Alpha-acetolactate decarboxylase from Acinetobacter posed a mixed chemical problem. The site set the edge of a β-strand, with backbone groups available for hydrogen bonding, beside a helix and a patch of nonpolar side chains rimmed by polar and charged ones. All structures here were predicted, and every change in binding was a computational estimate, not a measurement.

Target: MSKIYQFSTIGALMSGYFYPDQNVSSVCSCSSIGLGCSERLNAELTILDGTPYTATAEQPIQVGTSNLHVPFYQVTDFDNYQEYTLAEATQDTLDQVVEKIIPLRNNFIALKIKAHFNELVLRRPYPSEKMRQIEEISDNQEVAKYKDISGYLIGFWTPEIFGRISVPGFHVHFLNDDLTISGHVLSYHFSSADLYIEEKRTIEIMNPNTNQFKDLDIDLESLDELVSKVEK

Starting 77-residue minibinder: MFYEVWIGKKRARVEILSDDDKTVILLIFVKLKDGRIRRTLLLIEKPSKVEINRSTLRRLLSGYKFDDNGRLVRRKR

In silico complex, binder last:
Amino acid sequence: MSKIYQFSTIGALMSGYFYPDQNVSSVCSCSSIGLGCSERLNAELTILDGTPYTATAEQPIQVGTSNLHVPFYQVTDFDNYQEYTLAEATQDTLDQVVEKIIPLRNNFIALKIKAHFNELVLRRPYPSEKMRQIEEISDNQEVAKYKDISGYLIGFWTPEIFGRISVPGFHVHFLNDDLTISGHVLSYHFSSADLYIEEKRTIEIMNPNTNQFKDLDIDLESLDELVSKVEK
Amino acid sequence: MFYEVWIGKKRARVEILSDDDKTVILLIFVKLKDGRIRRTLLLIEKPSKVEINRSTLRRLLSGYKFDDNGRLVRRKR
């Protein structure tokens, strides 16, 4: 039974833990899917079939190296999924449909959705050499709108009770079929799709083992709002 | 609840997963030539007064949709 492998937490990431730390390839197999970010939140990370891809406003996709060290990822082997065909859906209706197959309240879900998207909106960061405050990064990202684009949504459902550990709700990234475009997904619309979906009963969290992490001050009172602002 | 309907040459088994005042969610099973079962999830918008039965399902699966008055009309191409 496979698990979600997670490095760090959304709490640590939102509190400024943006260092190149864990090699994402250490948890990837040829069946792995996943997502995360690069150092300094400079790129979105997406993993399909074990291969990492990064996306920035300057380079909408680039193949990651075997030595890509990141501050945060979620990765899972995706071998034991159920397969469905979806009719028309958007980001606002997907949970209604998925809930009828797998209860969303208490468990994690990994999913991949292959579709032709009538509309798709992505977000990609502008990279910087300087360490920035999270508000500056969040306020200055590229929002890219596409029509008639084919590819994959890849990501996870996180139940609300784990919302300080991982991004609550559906958190998905996109890769197009031609491997020229990737990014964090804000919204989408498709008329039909192939859904690959697997309930994950186990998450394994590896925290950083650095002084930067051990000394990190995480403000739990503001965390839920910050996660919503940055990741939604 | 299951309904069996024909969609052209194919026999489909349809389960109503939910039926509320705005939407219907269907799970549709079709046996493929290679023996696999294709499972399709379909969300349909509908007016709250509309009853879902075998006749309604056959038309919805055959290229119809509800209009604002709850009548079945063909989808536009």

The binder's fourth strand paired with the target's edge, R39 bonding backbone to backbone with target T85, and L41 with target T85 and A87. The L41 side chain lay among target Y84, L86, V97 and I101. Binder L27 and R39 met target Y84, while binder L17, S18, I25 and L43 lined the target's helix.

## Trial 1: T23S, K49P, G63A

T23S, K49P and G63A together raised predicted affinity greatly and were carried forward. Binder position 23, on the third strand, only grazed target Q96 before and after, and neither loop position 49 nor helix position 63 made a lasting contact. Elsewhere, binder T40 gained contact with target A87, and binder R71 now touched and hydrogen-bonded to target S192. Proline restricts a loop and alanine favors a helix more than glycine does, so the benefit may have come through the fold.

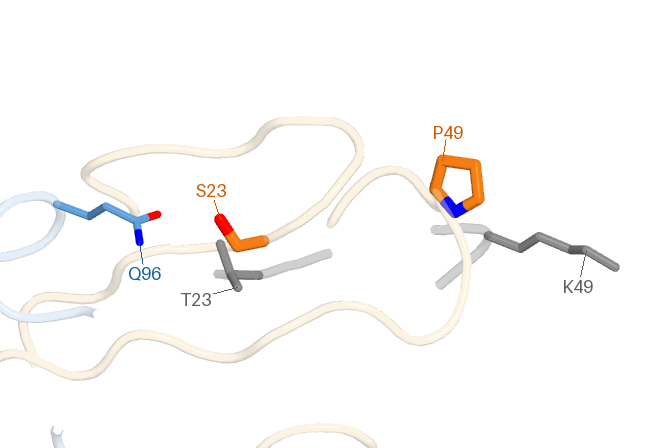
T23S and K49P with target Q96; old side chains are gray, new ones orange and target residues blue. The close-ups each come from a single predicted structure, whose polar contacts are dashed; the description keeps to bonds found in a majority of the models.

## Trial 2: L17D, I25Q, R71N, L72V

With L17D, I25Q, R71N and L72V, the design ranked far lower than the best design so far. It could not be placed reliably on the target. Binder L17 and I25 had rested against target K100, and polar replacements may have suited that lysine's hydrocarbon stem poorly. On the sixth strand, R71N also removed the charge that had paired with target D194.

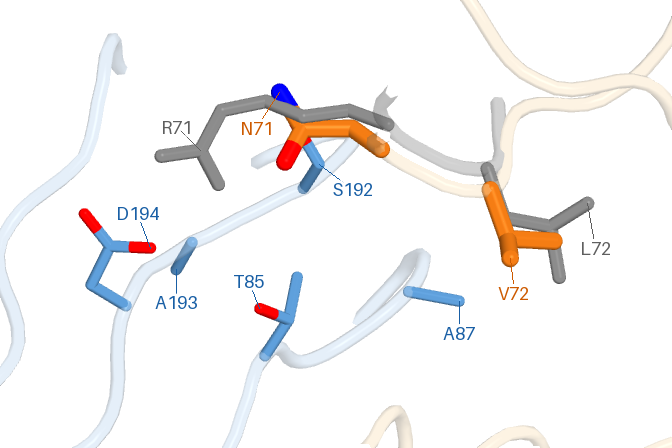
R71N and L72V with target T85, A87, S192, A193 and D194.

## Trial 3: R38F, R39K, L41I, L43F

The fourth-strand mutations R38F, R39K, L41I and L43F were predicted to weaken binding greatly. Binder K39 kept its charge but lacked arginine's hydrogen bond to the target's E83 backbone. Binder F38 scarcely reached target T85, F43 exchanged target V97 for T93, and I41 kept leucine's partners. Strand pairing survived, suggesting that it was insufficient without well-fitted side chains.

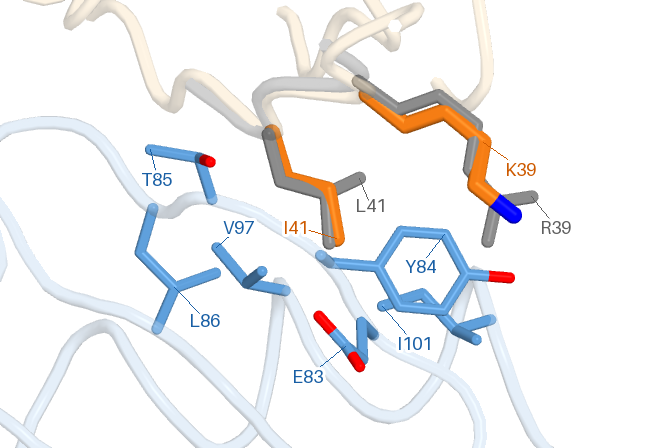
L41I and R39K with target E83, Y84, T85, L86, V97 and I101.

## Trial 4: S18T, L27F, V73G, R74K

Predicted affinity fell with S18T, L27F, V73G and R74K. Binder T18 gained a hydrogen bond to target K100, and F27 still lay against target Y84. However, binder K74 lost arginine's salt bridge to target E88, and G73 put a flexible residue into a strand. These costs may have outweighed the gains.

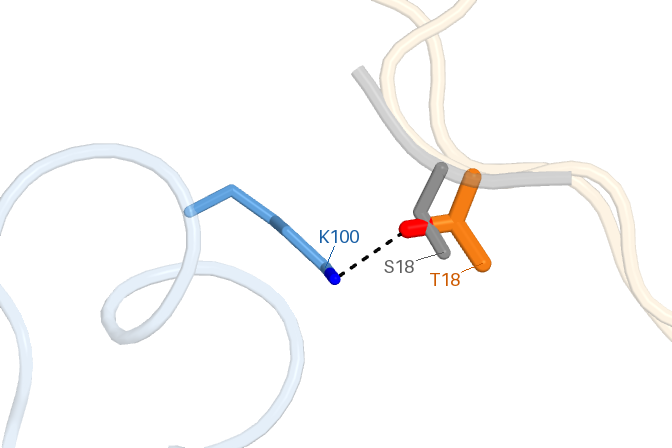
S18T with target K100.

## Trial 5: L27M, R38Q, R39M, L72E

Combining L27M, R38Q, R39M and L72E sent the design far down the ranking. No dependable complex emerged. Binder positions 27 and 39 had both touched target Y84, and methionine could not reproduce the side-chain hydrogen bond from R39 to target E83, a plausible part of the loss.

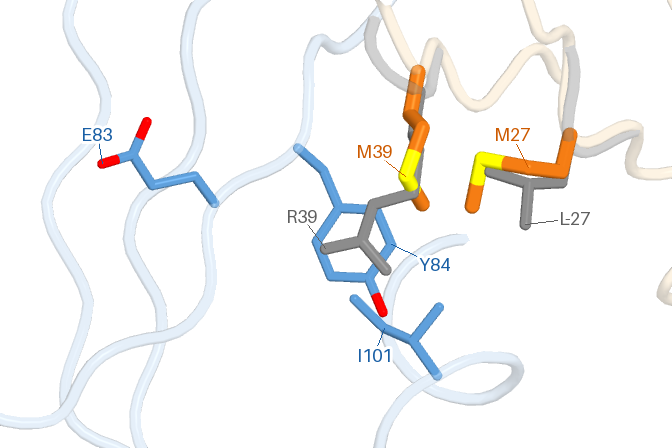
R39M and L27M laid onto the earlier design's pose, with target E83, Y84 and I101.

## Trial 6: L41I, L72M, R74L

L41I, L72M and R74L lowered predicted affinity sharply. Binder L74 could not form the salt bridge to target E88, and binder L27 lost contact with target Y84. I41 again retained the same neighbors, so any penalty from its branched shape was not evident in its contacts.

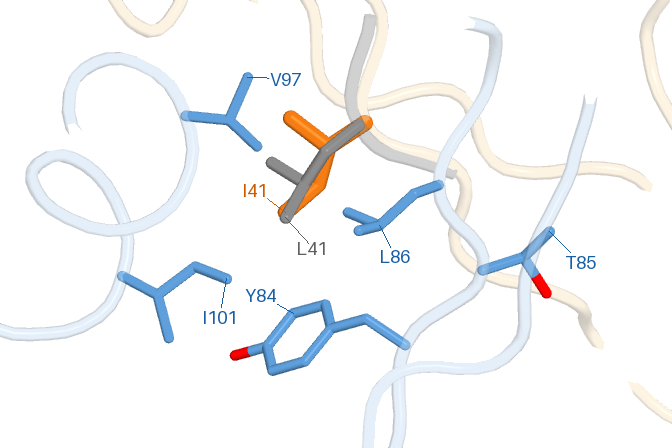
L41I with target Y84, T85, L86, V97 and I101.

## Trial 7: L41I, L43P, L72R

The variant carrying L41I, L43P and L72R ranked far lower. Its position on the target was uncertain. Binder L43 had covered target Q96 and V97, and proline, with its constrained backbone and missing amide hydrogen, may have both shrunk that contact and distorted the pairing strand.

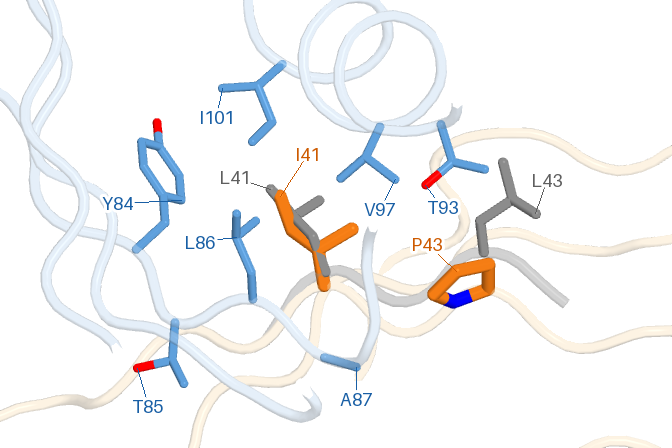
L41I and L43P with target Y84, T85, L86, A87, T93, V97 and I101.

## Trial 8: R39M, T40N, V73H

A large drop in predicted affinity followed R39M, T40N and V73H. Binder M39 lost the hydrogen bonds to target E83 and T85, and N40 merely brushed T85. Binder S18 and L27 also lost their packing. New contacts, including a hydrogen bond from binder H73 to target S191, apparently could not offset the loosened strand.

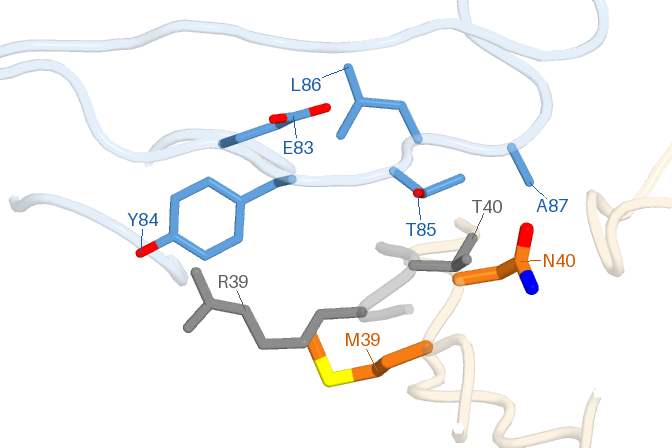
R39M and T40N with target E83, Y84, T85, L86 and A87.

## Trial 9: I25E, L27R, L43V

Binding was predicted to weaken greatly with I25E, L27R and L43V. No trustworthy bound arrangement was found. The original side chains had formed a nonpolar surface against target Y84, Q96, V97 and K100, which the added charges and shorter valine probably disrupted.

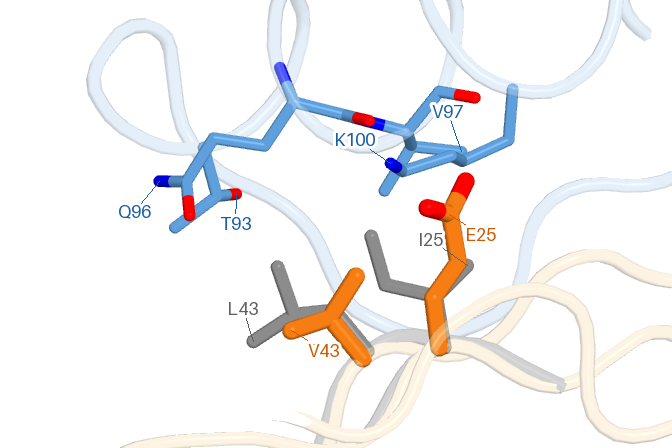
I25E and L43V laid onto the earlier design's pose, with target T93, Q96, V97 and K100.

## Trial 10: S23A, R38K, L43R, R71Y

S23A, R38K, L43R and R71Y left predicted affinity about unchanged and were not kept. Binder R43 preserved leucine's contacts, reached target T93 and hydrogen-bonded to target Q96, as suits a long stem with a polar tip. Binder Y71 traded the salt bridge with target D194 for a hydrogen bond and lay against target T85, S192 and D194. K38 still met target T85, while A23 lost a faint contact. The contacts did not explain the absence of a net gain.

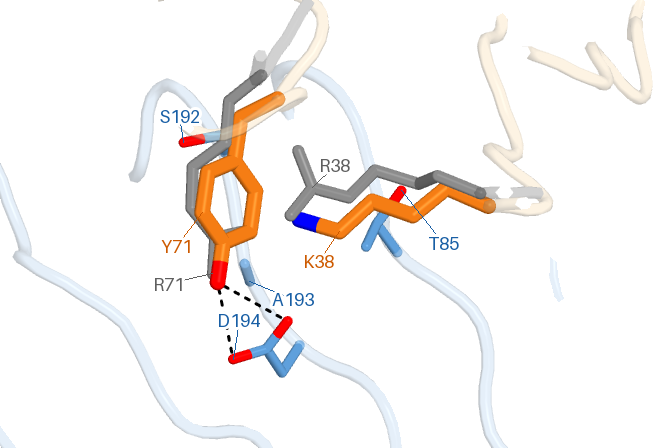
R71Y and R38K with target T85, S192, A193 and D194.

## Trial 11: S18D, R38T, R39S

After S18D, R38T and R39S, the design ranked far lower. Binder S39 retained backbone pairing with target T85 but reached neither E83 nor Y84, and binder T38 no longer held against T85. Shortening these arginines seemingly cost more than a new salt bridge between binder D18 and target K100 returned.

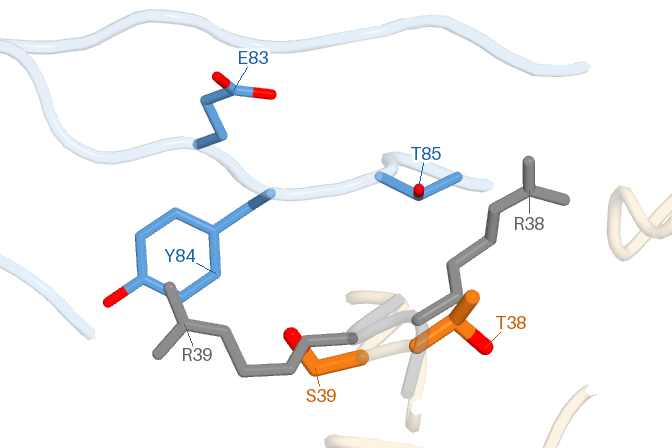
R39S and R38T with target E83, Y84 and T85.

## Trial 12: R38W, L41D, L72F

R38W, L41D and L72F brought a steep fall in predicted affinity. The complex could not be modelled with confidence. Aspartate at binder position 41 was the likeliest cause, since it would bury a charge among nonpolar target residues, although the bulky aromatic replacements may have contributed.

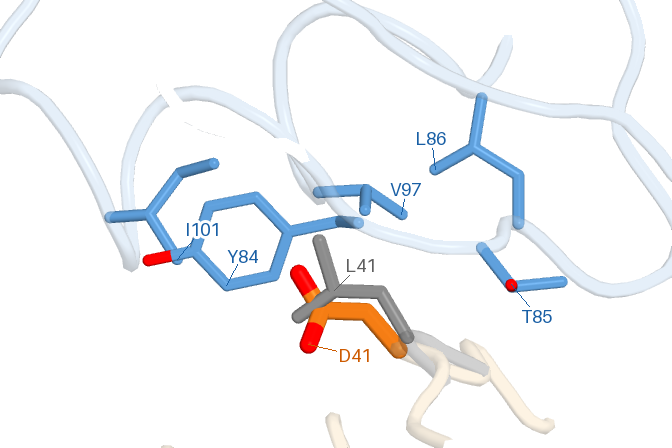
L41D laid onto the earlier design's pose, with target Y84, T85, L86, V97 and I101.

## Trial 13: R11I, L32R, L42A, R71Y

R11I, L32R, L42A and R71Y were predicted to strengthen binding, and this variant became the best design so far. Binder Y71 again lay across target T85, S192 and D194, hydrogen-bonding to D194. Binder R39 gained a hydrogen bond to target Q82, and T40 exchanged its packing for a hydrogen bond to target T85. Binder A42 only skimmed target A87, and positions 11 and 32 had no persistent target contact. Since R71Y had also appeared in the neutral trial 10, it could not take the credit alone.

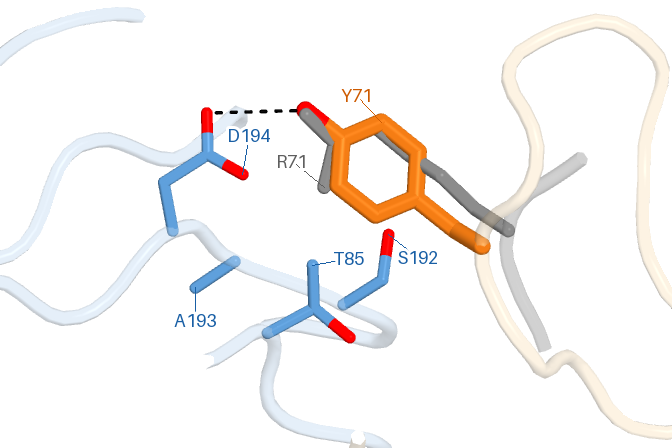
R71Y with target T85, S192, A193 and D194.

## Trial 14: L27I, R39F, L41A, L72E

Adding L27I, R39F, L41A and L72E gave a design that ranked far lower than the new best. No reliable binding mode was predicted. Alanine at binder position 41 probably left the nonpolar patch underfilled, and F39 lacked the side-chain donors that had engaged target Q82 and E83.

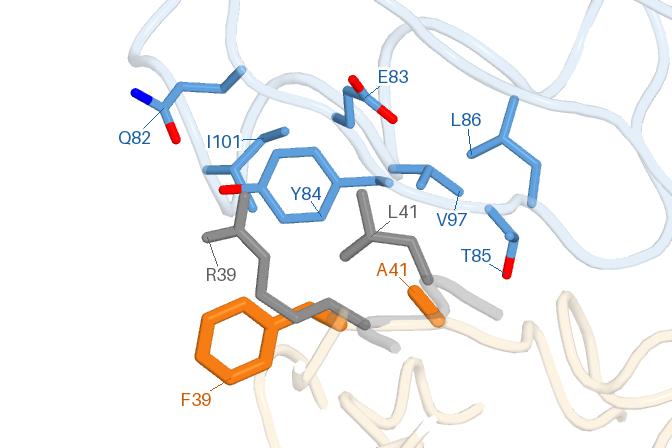
L41A and R39F laid onto the earlier design's pose, with target Q82, E83, Y84, T85, L86, V97 and I101.

## Trial 15: I52A, D67N, V73I

The ranking held about level with I52A, D67N and V73I, and they were not retained. Binder positions 52 and 67 made no stable contact with the target, and I73 only grazed target S191 and S192, consistent with a peripheral role.

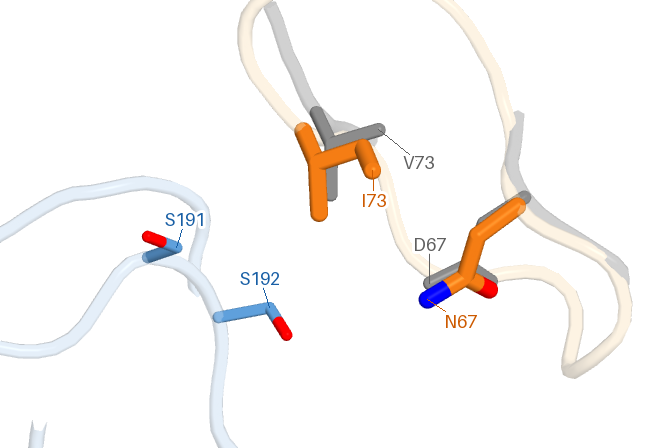
V73I and D67N with target S191 and S192.

## What the predictions favored

The best design overall came from trial 13. It carried R11I, T23S, L32R, L42A, K49P, G63A and R71Y, ranked far higher than the start and had a confidently predicted interface.

Final sequence: MFYEVWIGKKIARVEILSDDDKSVILLIFVKRKDGRIRRTLALIEKPSPVEINRSTLRRLLSAYKFDDNGYLVRRKR

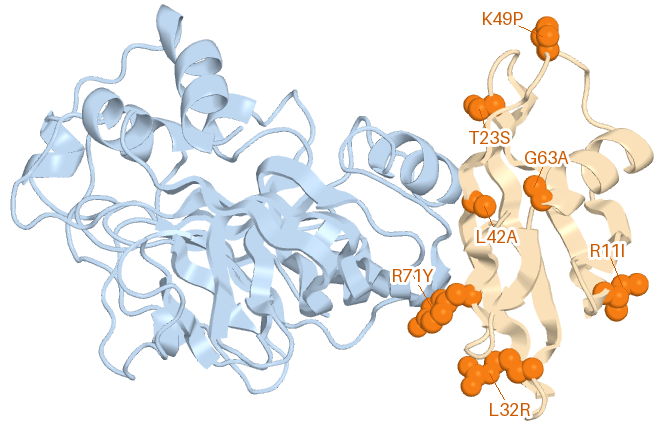
The final complex, with the target pale blue, the binder pale orange and side chains that differ from the start as orange spheres.

The predictions favored a binder strand paired with target T85 and A87, with leucine at binder position 41 filling the nonpolar patch and arginine at 39 lying along target Y84 while bonding to Q82 and E83. Every variant that replaced either ranked far lower, even with isoleucine or lysine, though other mutations always came along.

Around this center, they favored nonpolar binder residues at 17, 25 and 27, and arginine at 38 and 74. Position 43 accepted leucine or arginine, both reaching target V97, and position 71 accepted tyrosine or arginine, both engaging target D194. Mutations that might steady the fold also accompanied a large predicted gain. The changes to avoid were a charged or small residue at 41, proline in the pairing strand, and the sacrifice of central contacts for a new polar bond at the rim.